Designing an antibody Fv against FlgN

The target, flagella synthesis protein FlgN from Enterobacteriaceae: MTRLSEILDQMTAVLNDLKTVMDAEQQQLSVGQINGSQLQRITEEKSSLLATLDYLEQQRRLEQKRAAQRKR

The starting antibody: VH: EVQLQQSGPELVKPGASVKISCKTSGYTSDDSNMYWVKQSLGKSLEWIGGNSPLLDRTTYKQFFKGKATLTVDKSSSTAYMELRSLTSEDSAVYYCARDDIDSGIPMAFWGQGTSVTVSS VL: DIVMTQSQKFMSTSVGDRVSVTCKSSQNVLNNLAWYQQKPGQSPKALIYSASNRASGVPDHFTGSGSGTDFTLTISNVQSADLAEYFCQQSLYIPSTFGGGTKLEIK

A model of the two together, with the target as the first chain:
Amino acid sequence: MTRLSEILDQMTAVLNDLKTVMDAEQQQLSVGQINGSQLQRITEEKSSLLATLDYLEQQRRLEQKRAAQRKR
Amino acid sequence: EVQLQQSGPELVKPGASVKISCKTSGYTSDDSNMYWVKQSLGKSLEWIGGNSPLLDRTTYKQFFKGKATLTVDKSSSTAYMELRSLTSEDSAVYYCARDDIDSGIPMAFWGQGTSVTVSS
Amino acid sequence: DIVMTQSQKFMSTSVGDRVSVTCKSSQNVLNNLAWYQQKPGQSPKALIYSASNRASGVPDHFTGSGSGTDFTLTISNVQSADLAEYFCQQSLYIPSTFGGGTKLEIK
């Protein structure tokens, strides 16, 4: 398995987690009485997953640069 | 060979700031990520954050936002961590560590550590 | 934050023995798990990355195994130079997190 394909698999796993959290956020916002502490926990989890995806994107771009250097 | 050379020990009073340096030598790529790790006496390692020089990006563990500032000077191959508003809880050994982009080994290179002691 | 649990803080063994250090993550981290060795008074040293790959120059009596949530560092034919603390680390999720460490003592 190549390093790039490993990074893409990692991004896929984290994107699936993010989808679950966003579904929970949508459900929480659609109820008649919003639970503020639960919404805060969901928001914090979403922010953490977005930071993880940003970091994985950094790793993907670094790996692409490394692959380009090997072609030279 | 690759070496990460950190600045020397710091003995400081509460409320002060310190700036720790980490210079890379012997490595031809300035694009590999640099990380900072805290180790308090008798405790585990704690990831603080890191810099991506390629992407000009910095990532922090949330707890360390506002406590630590991580910067990179590409021209000198030196990374810096500034710790502000120091308390006794900040007393620790701080390490820099860096990926080996050529071999793909994460956090392959470690500095010797910088001891920070905050005395009341 | 993902909690990395090393259930034994201390392990005592003898030269020539086989020892296993365990690490459990609170969530699936795929194979994004590293092991580090820290000898007294020294910086951590990379041993294993991606759960089972040895870092450069690491002797082959260190073996990493596991995936998902359960990981093991196995040290076969323990030597006196293996006196150290061993840490696991997941780096899939931000913030990256370390286990609490396992101190290996040699009788």
């Amino acid at each position: 398995m190549t390093r790039l394909s490993e990074i893409l698999d990692q991004m896929t796993a984290v994107l699936n987690d993010l989808k679950t959290v966003m579904d929970a956020e949508q459900q929480q916002l659609s109820v008649g009485q919003i639970n503020g502490s639960q919404l805060q926990r969901i928001t914090e989890e979403k922010s953490s997953l977005l930071a993880t995806l940003d970091y994985l994107e950094q790793q993907r771009r670094l790996e692409q640069k490394r692959a380009a250097q090997r072609k030279r | 060979e690759v070496q990460l050379q950190q600045s020397g020990p710091e003995l400081v009073k509460p409320g002060a700031s310190v700036k720790i340096s980490c210079k890379t030598s012997g490595y031809t790529s300035d694009d590999s990520n640099m990380y900072w790790v805290k180790q308090s006496l008798g405790k585990s390692l704690e990831w603080i954050g890191g810099n991506s020089p390629l992407l000009d990006r910095t990532t922090y563990k949330q707890f360390f936002k506002g406590k630590a500032t991580l910067t990179v000077d590409k021209s000198s191959s030196t990374a810096y961590m500034e710790l502000r508003s120091l308390t006794s809880e900040d007393s620790a050994v701080y390490y820099c560590a860096r990926d080996d982009i050529d071999s793909g080994i994460p956090m392959a290179f470690w500095g010797q550590g910088t001891s920070v002691t905050v005395s009341s | 934050d993902i909690v990395m649990t090393q259930s034994q803080k201390f392990m005592s063994t003898s030269v020539g023995d086989r020892v296993s250090v365990t690490c459990k993550s609170s969530q699936n981290v795929l194979n994004n798990l590293a092991w580090y060795q820290q000898k007294p008074g020294q910086s951590p040293k990379a041993l294993i990355y991606s759960a089972s790959n040895r870092a450069s120059g690491v002797p082959d009596h260190f073996t990493g195994s596991g995936s998902g949530t359960d990981f093991t560092l196995t040290i076969s034919n323990v030597q006196s130079a293996d006196l150290a603390e061993y840490f696991c680390q997941q780096s899939l999720y931000i913030p990256s997190t370390f286990g609490g460490g396992t101190k290996l003592e040699i009788k």

The site is a helical surface. VH meets a stretch from target Asp54 to Arg66, where charged and polar residues surround Tyr55 and Leu62. VL covers target Gln10, Val14, Asp17 and parts of Ser48 to Tyr55. Antibody residues carry VH or VL and are numbered sequentially along each chain; all others belong to the target.

All structures and binding outcomes here are computed predictions, with no experiment behind them. Each design is made from, and compared with, the best so far, called the reference.

1. VH S32A, L55Y and I101V replace a serine with no steady contact, a leucine against Gln58 and Arg61, and an isoleucine against Leu62 and Arg66. Is this design predicted to bind less well than the reference? Yes, far less well. No reliable pose emerges, so contacts cannot show which mutation is responsible.

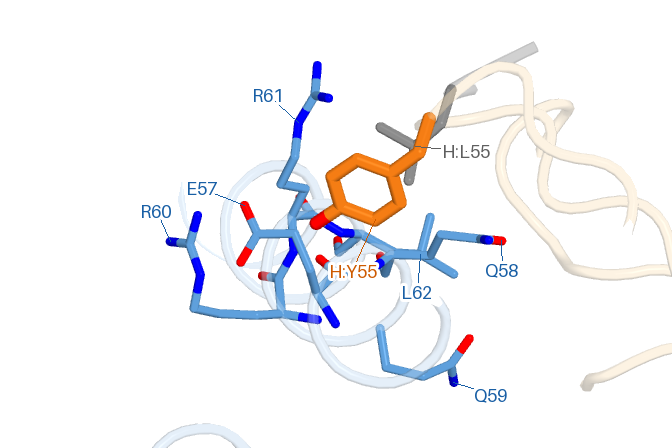
VH L55Y overlaid on the earlier pose near Gln58, Arg61 and Leu62, with the old side chain gray, the new orange and target residues blue. Dashes in these pictures mark polar contacts in a single prediction; the text counts only contacts that most of the models share.

2. VH S52T, I101V and S103E alter a serine grazing Gln58, the isoleucine on Leu62 and Arg66, and a serine grazing Arg66. Where does this design stand in predicted binding? Ahead of the reference, and all three mutations are kept. VH Thr52 hydrogen-bonds to Gln58, VH Val101 stays against Arg66, and VH Glu103 has no steady partner. Threonine's branching may hold its hydroxyl in place, though its contribution is not isolated.

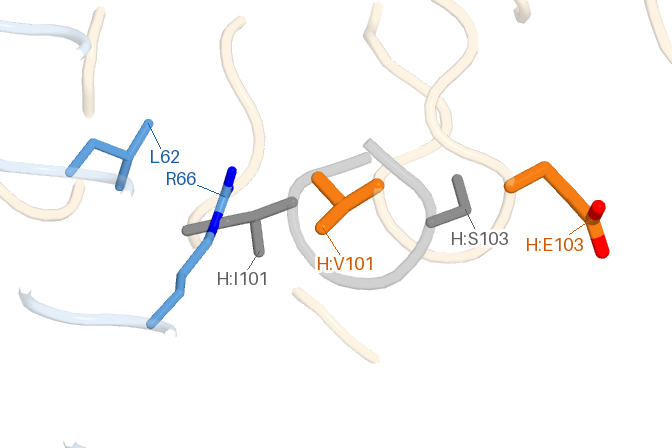
VH I101V and S103E with target Leu62 and Arg66.

3. VH D31N changes an aspartate brushing Arg66 and Gln69, VH T59G a threonine lying on Tyr55 and hydrogen-bonding to Gln58, and VL L92I a leucine on Gln10 and Val14. Are they expected to improve, impair or maintain binding? They likely impair it greatly. The antibody cannot be placed with confidence. Losing the threonine's contacts or reshaping the leucine could each contribute.

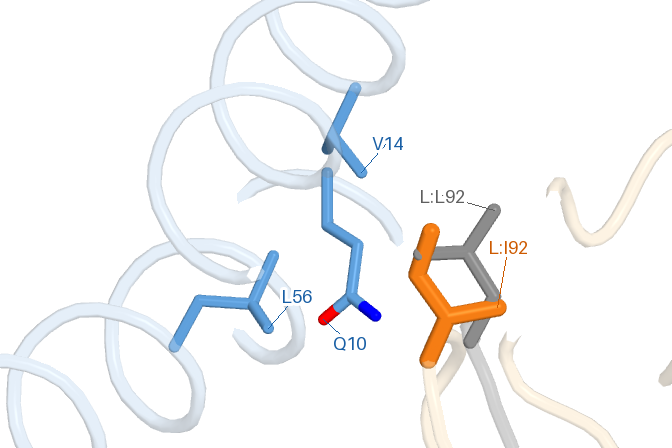
VL L92I with target Gln10, Val14 and Leu56.

4. VH L55K and T59V come with VL L30N. The old residues touch, respectively, Gln58, Arg61 and Lys65; Tyr55 and Gln58; and Gln10 and Ala13. Is predicted binding weaker than the reference's? Yes, much weaker. The pose shifts: VH Lys55 has no steady contact, VH Val59 meets Ala51, and VL Asn30 only skims Gln10. Hydrogen bonds to Gln58 and Gln59 disappear. Lysine may be repelled by Arg61 and Lys65, and valine lacks threonine's hydroxyl.

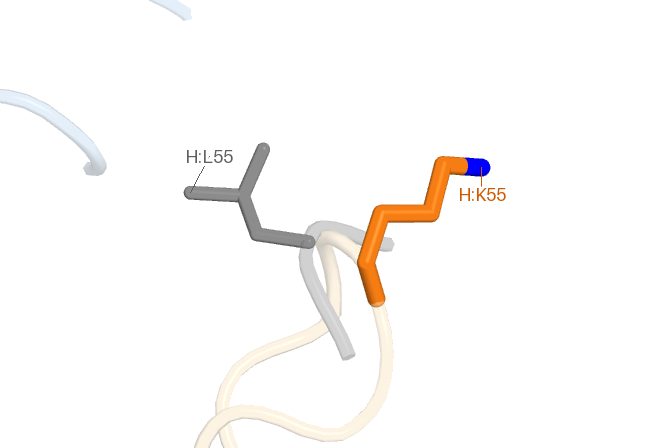
VH L55K, with the old binder overlaid on the new pose.

5. VL N32L and L92V replace an asparagine hydrogen-bonded to Gln10 and the leucine on Gln10 and Val14. Where does modelled binding stand? Far behind the reference. VL Leu32 rests against Gln10 without the hydrogen bond, and VL Val92 scarcely reaches Gln10, Val14 and Thr52. This patch seems to need a polar partner, leucine's reach, or both.

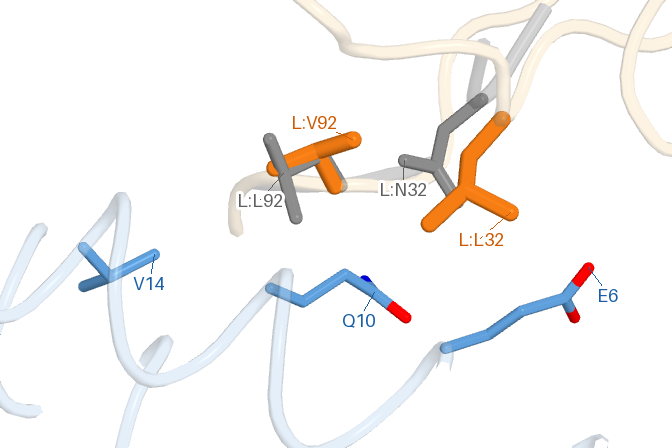
VL L92V and N32L with target Glu6, Gln10 and Val14.

6. VH S32A and G104D change a serine grazing Arg66 and a glycine with no steady contact. Should predicted binding improve, decline or hold? It likely improves, and this design becomes the reference. VH Ala32 still only grazes Arg66, while VH Asp104 lies near the like-charged Glu63, normally a disadvantage. These contacts do not explain the gain.

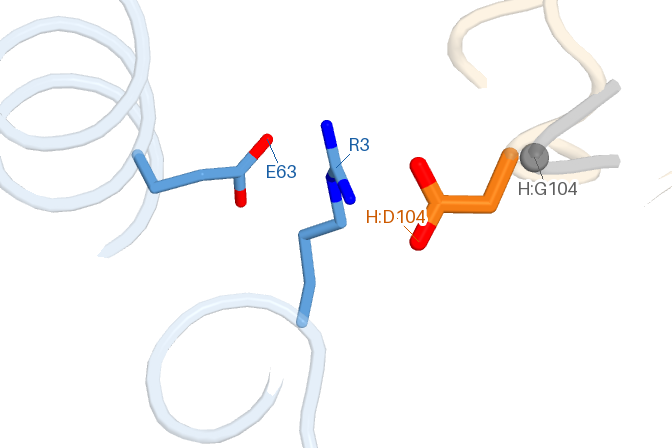
VH G104D with target Arg3 and Glu63.

7. VH T52K replaces a threonine now hydrogen-bonded to Gln59, VH D104H the aspartate near Glu63, and VL L92S the leucine on Gln10 and Val14. Is this design expected to bind less well? Yes, less well. It adopts a different pose, with VH Lys52 salt-bridged to Glu45, VH His104 brushing Ser37, and VL Ser92 brushing Ser48 and Ala51. The new bridge apparently cannot make up for leaving the original arrangement.

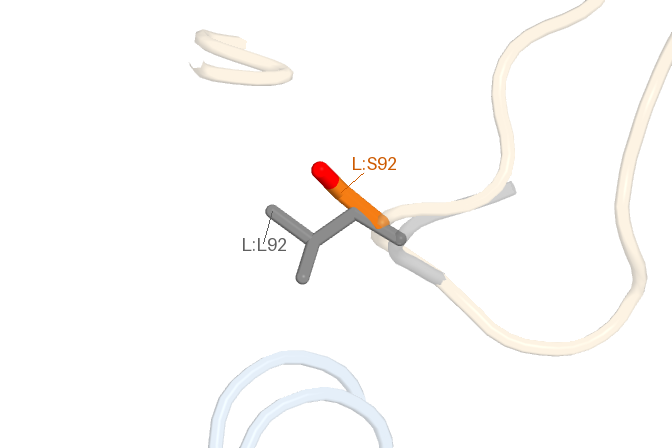
VL L92S, with the old binder overlaid on the new pose.

8. VH D31Y replaces an aspartate salt-bridged to Arg66, and VL Y93V a tyrosine that covers Val14 and Leu49 and hydrogen-bonds to Asp17. Where does predicted binding fall? Far behind the reference. Both new residues make only glancing contacts, and VL Asn32 stops packing against Gln10, although VH Asp104 gains a bridge to Arg66. Losing the aspartate's charge or the original tyrosine's ring and hydroxyl probably outweighs that gain.

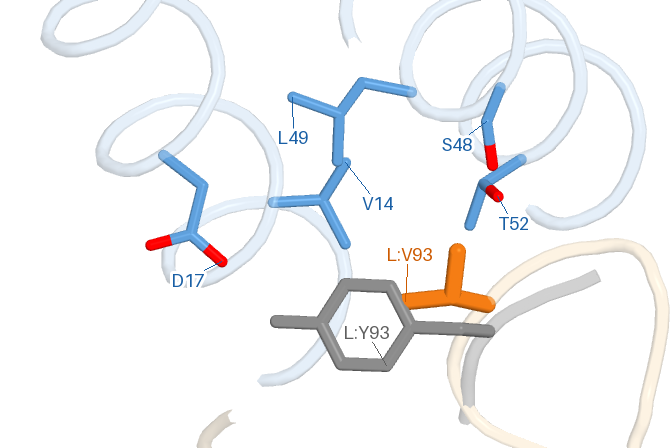
VL Y93V with target Val14, Asp17, Ser48, Leu49 and Thr52.

9. VL L92D, Y93S and I94D alter neighbours that together contact Gln10, Val14, Asp17, Ser48, Leu49, Thr52 and Tyr55. Are they predicted to improve, impair or maintain binding? They likely impair it severely. No dependable pose is found. Small polar and charged side chains are plausibly poor cover for this partly hydrophobic surface, since burying a carboxylate is costly.

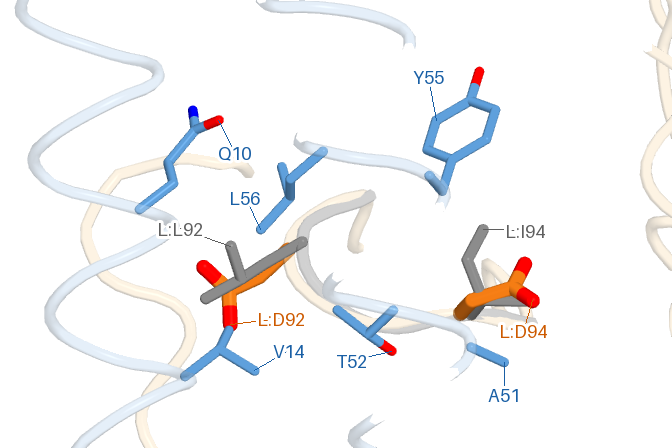
VL I94D and L92D overlaid on the earlier pose near target Gln10, Val14, Thr52 and Tyr55.

10. VH D31G and L55I, with VL Y93S, change the aspartate bridging to Arg66, the leucine on Gln58, Arg61 and Leu62, and the tyrosine on Val14, Asp17 and Leu49. Is computed binding weaker? Yes, by a wide margin. The placement is uncertain, perhaps because shrinking the aspartate and tyrosine removes anchors at both ends of the site.

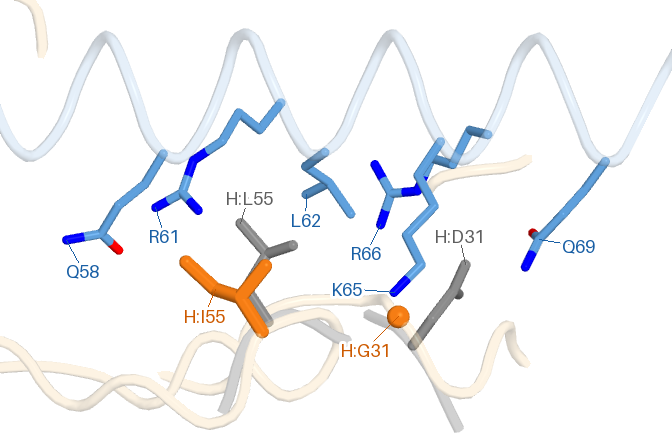
VH L55I and D31G overlaid on the earlier pose near target Gln58, Arg61, Leu62 and Arg66.

11. VH D31I, L54F and L55Q replace the same aspartate, a leucine on Leu62 and Lys65, and the leucine on Gln58, Arg61 and Leu62. Where does expected binding stand? Far behind the reference. VH Ile31 meets Leu62, VH Phe54 covers Arg61, Leu62 and Lys65, and VH Gln55 hydrogen-bonds to the Gln58 backbone. With contacts still plentiful the cause is unclear, but the lost salt bridge may matter.

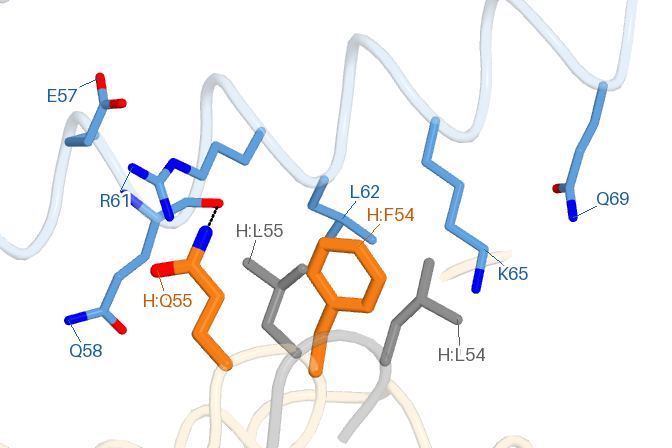
VH L55Q and L54F with target Gln58, Arg61, Leu62 and Lys65.

12. VH Y35F changes a tyrosine grazing target Tyr55, VH L55Y the leucine on Gln58, Arg61 and Leu62, and VL L92N the leucine on Gln10 and Val14. Should modelled binding improve, decline or hold? It likely declines sharply. VH Phe35 settles against target Tyr55, and VH Tyr55 lies on Arg61 and Leu62, hydrogen-bonding to the Arg61 backbone. VL Asn92 hardly touches Gln10 and Val14, a loss that may outweigh the new contacts.

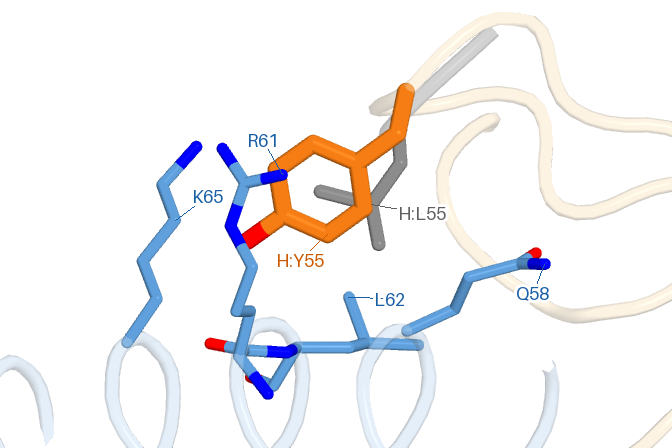
VH L55Y with target Gln58, Arg61, Leu62 and Lys65.

13. VH Y35W, L54F and D104S replace the tyrosine grazing target Tyr55, the leucine on Leu62 and Lys65, and the aspartate near Glu63. Is this design predicted to bind less well? No, it is predicted to bind better, and it becomes the reference. VH Trp35 presses against Tyr55, VH Phe54 covers Arg61 and Leu62, and VH Ser104 touches Arg3 and hydrogen-bonds to Arg66. VH Asp31 now bridges to Lys65. Larger aromatic surfaces and relief of charge repulsion may both help.

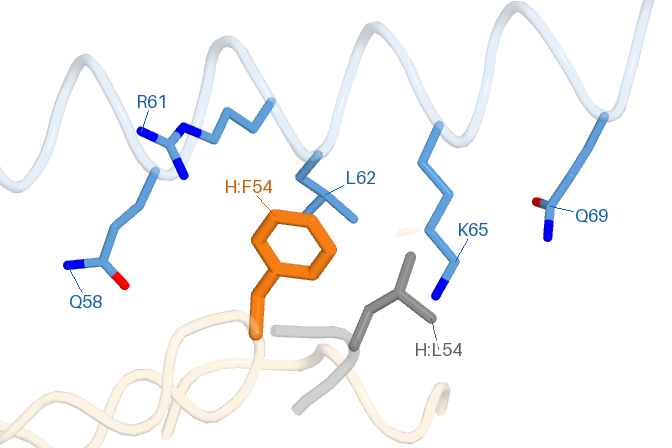
VH L54F with target Gln58, Arg61, Leu62 and Lys65.

14. VH D31G and L55F join VL Y93R. The aspartate contacts Leu62 and Lys65, the leucine Gln58, and the tyrosine Val14, Asp17 and Leu49. Where does predicted binding stand? Far behind the reference, with no trustworthy pose. Arginine could in principle pair with Asp17, but may be a poor substitute for a ring on hydrophobic residues, and glycine cannot keep the Lys65 bridge.

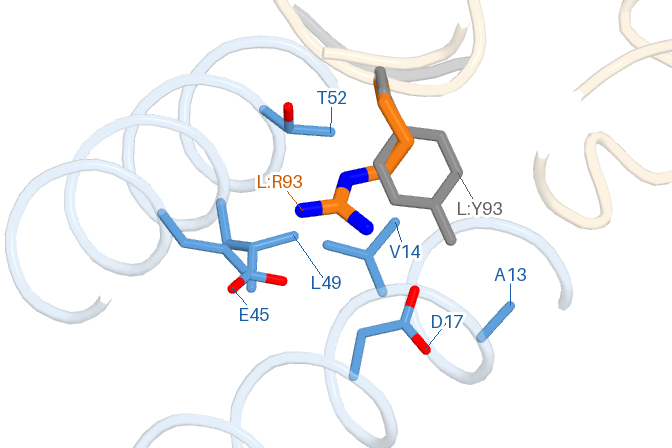
VL Y93R overlaid on the earlier pose near target Val14, Asp17 and Leu49.

15. VH F54E replaces the ring on Arg61 and Leu62, VH R57N an arginine bridging to Asp54 and lying on Gln58, and VL L92F the leucine on Gln10 and Val14. Are they expected to improve, impair or maintain binding? They likely impair it greatly. VH Glu54 bridges to Lys65 while VH Asp31 switches to Arg66, VH Asn57 hydrogen-bonds to Gln58, and VL Phe92 covers Gln10, Ala13 and Val14. Losing the VH ring and the bridge to Asp54 may cost more than these contacts return.

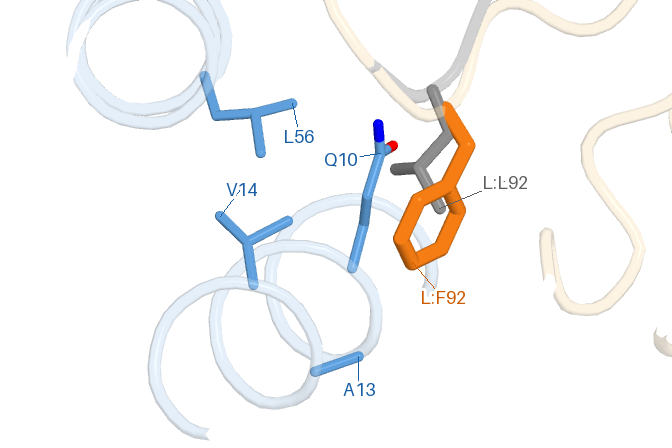
VL L92F with target Gln10, Ala13, Val14 and Leu56.

Design 13 is the best overall, with a confidently modelled interface and far better predicted binding than the start. It carries VH S32A, Y35W, S52T, L54F, I101V, S103E and G104S, with VL unchanged: VH: EVQLQQSGPELVKPGASVKISCKTSGYTSDDANMWWVKQSLGKSLEWIGGNTPFLDRTTYKQFFKGKATLTVDKSSSTAYMELRSLTSEDSAVYYCARDDVDESIPMAFWGQGTSVTVSS VL: DIVMTQSQKFMSTSVGDRVSVTCKSSQNVLNNLAWYQQKPGQSPKALIYSASNRASGVPDHFTGSGSGTDFTLTISNVQSADLAEYFCQQSLYIPSTFGGGTKLEIK

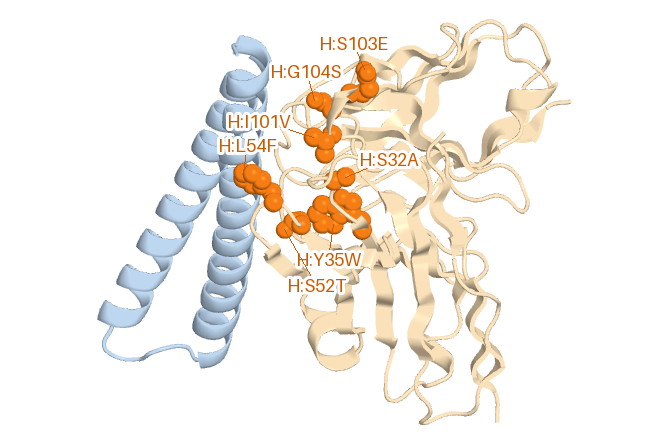
The final complex, with the target pale blue, the binder pale orange and side chains that differ from the start as orange spheres.

On the VL side, the predictions favor hydrophobic cover with well-placed polar groups: VL Leu92 on Gln10 and Val14, VL Tyr93 spanning Val14 and Leu49 while hydrogen-bonding to Asp17, and VL Ile94 on Ala51, Thr52 and Tyr55. VL Leu30 and VL Asn32 add packing and a hydrogen bond at Gln10.

On the VH side, they favor aromatics at VH 35 and 54 against Tyr55, Arg61 and Leu62, leucine at VH 55, and small hydroxyl residues at VH 52 and 104 for Gln58 and Arg66. The backbone of VH 101 and 102 also holds Arg66. Complementary charges complete the fit, with VH Asp31 facing Lys65 or Arg66 and VH Arg57 facing Asp54.

The predictions argue against replacing VH Asp31, VH Leu55, VL Leu92 or VL Tyr93: every design that does so falls behind, even with conservative substitutions. They also discourage trading hydrophobic packing for a new hydrogen bond or salt bridge. Because the mutations always come in groups, each preference for a single position remains an inference.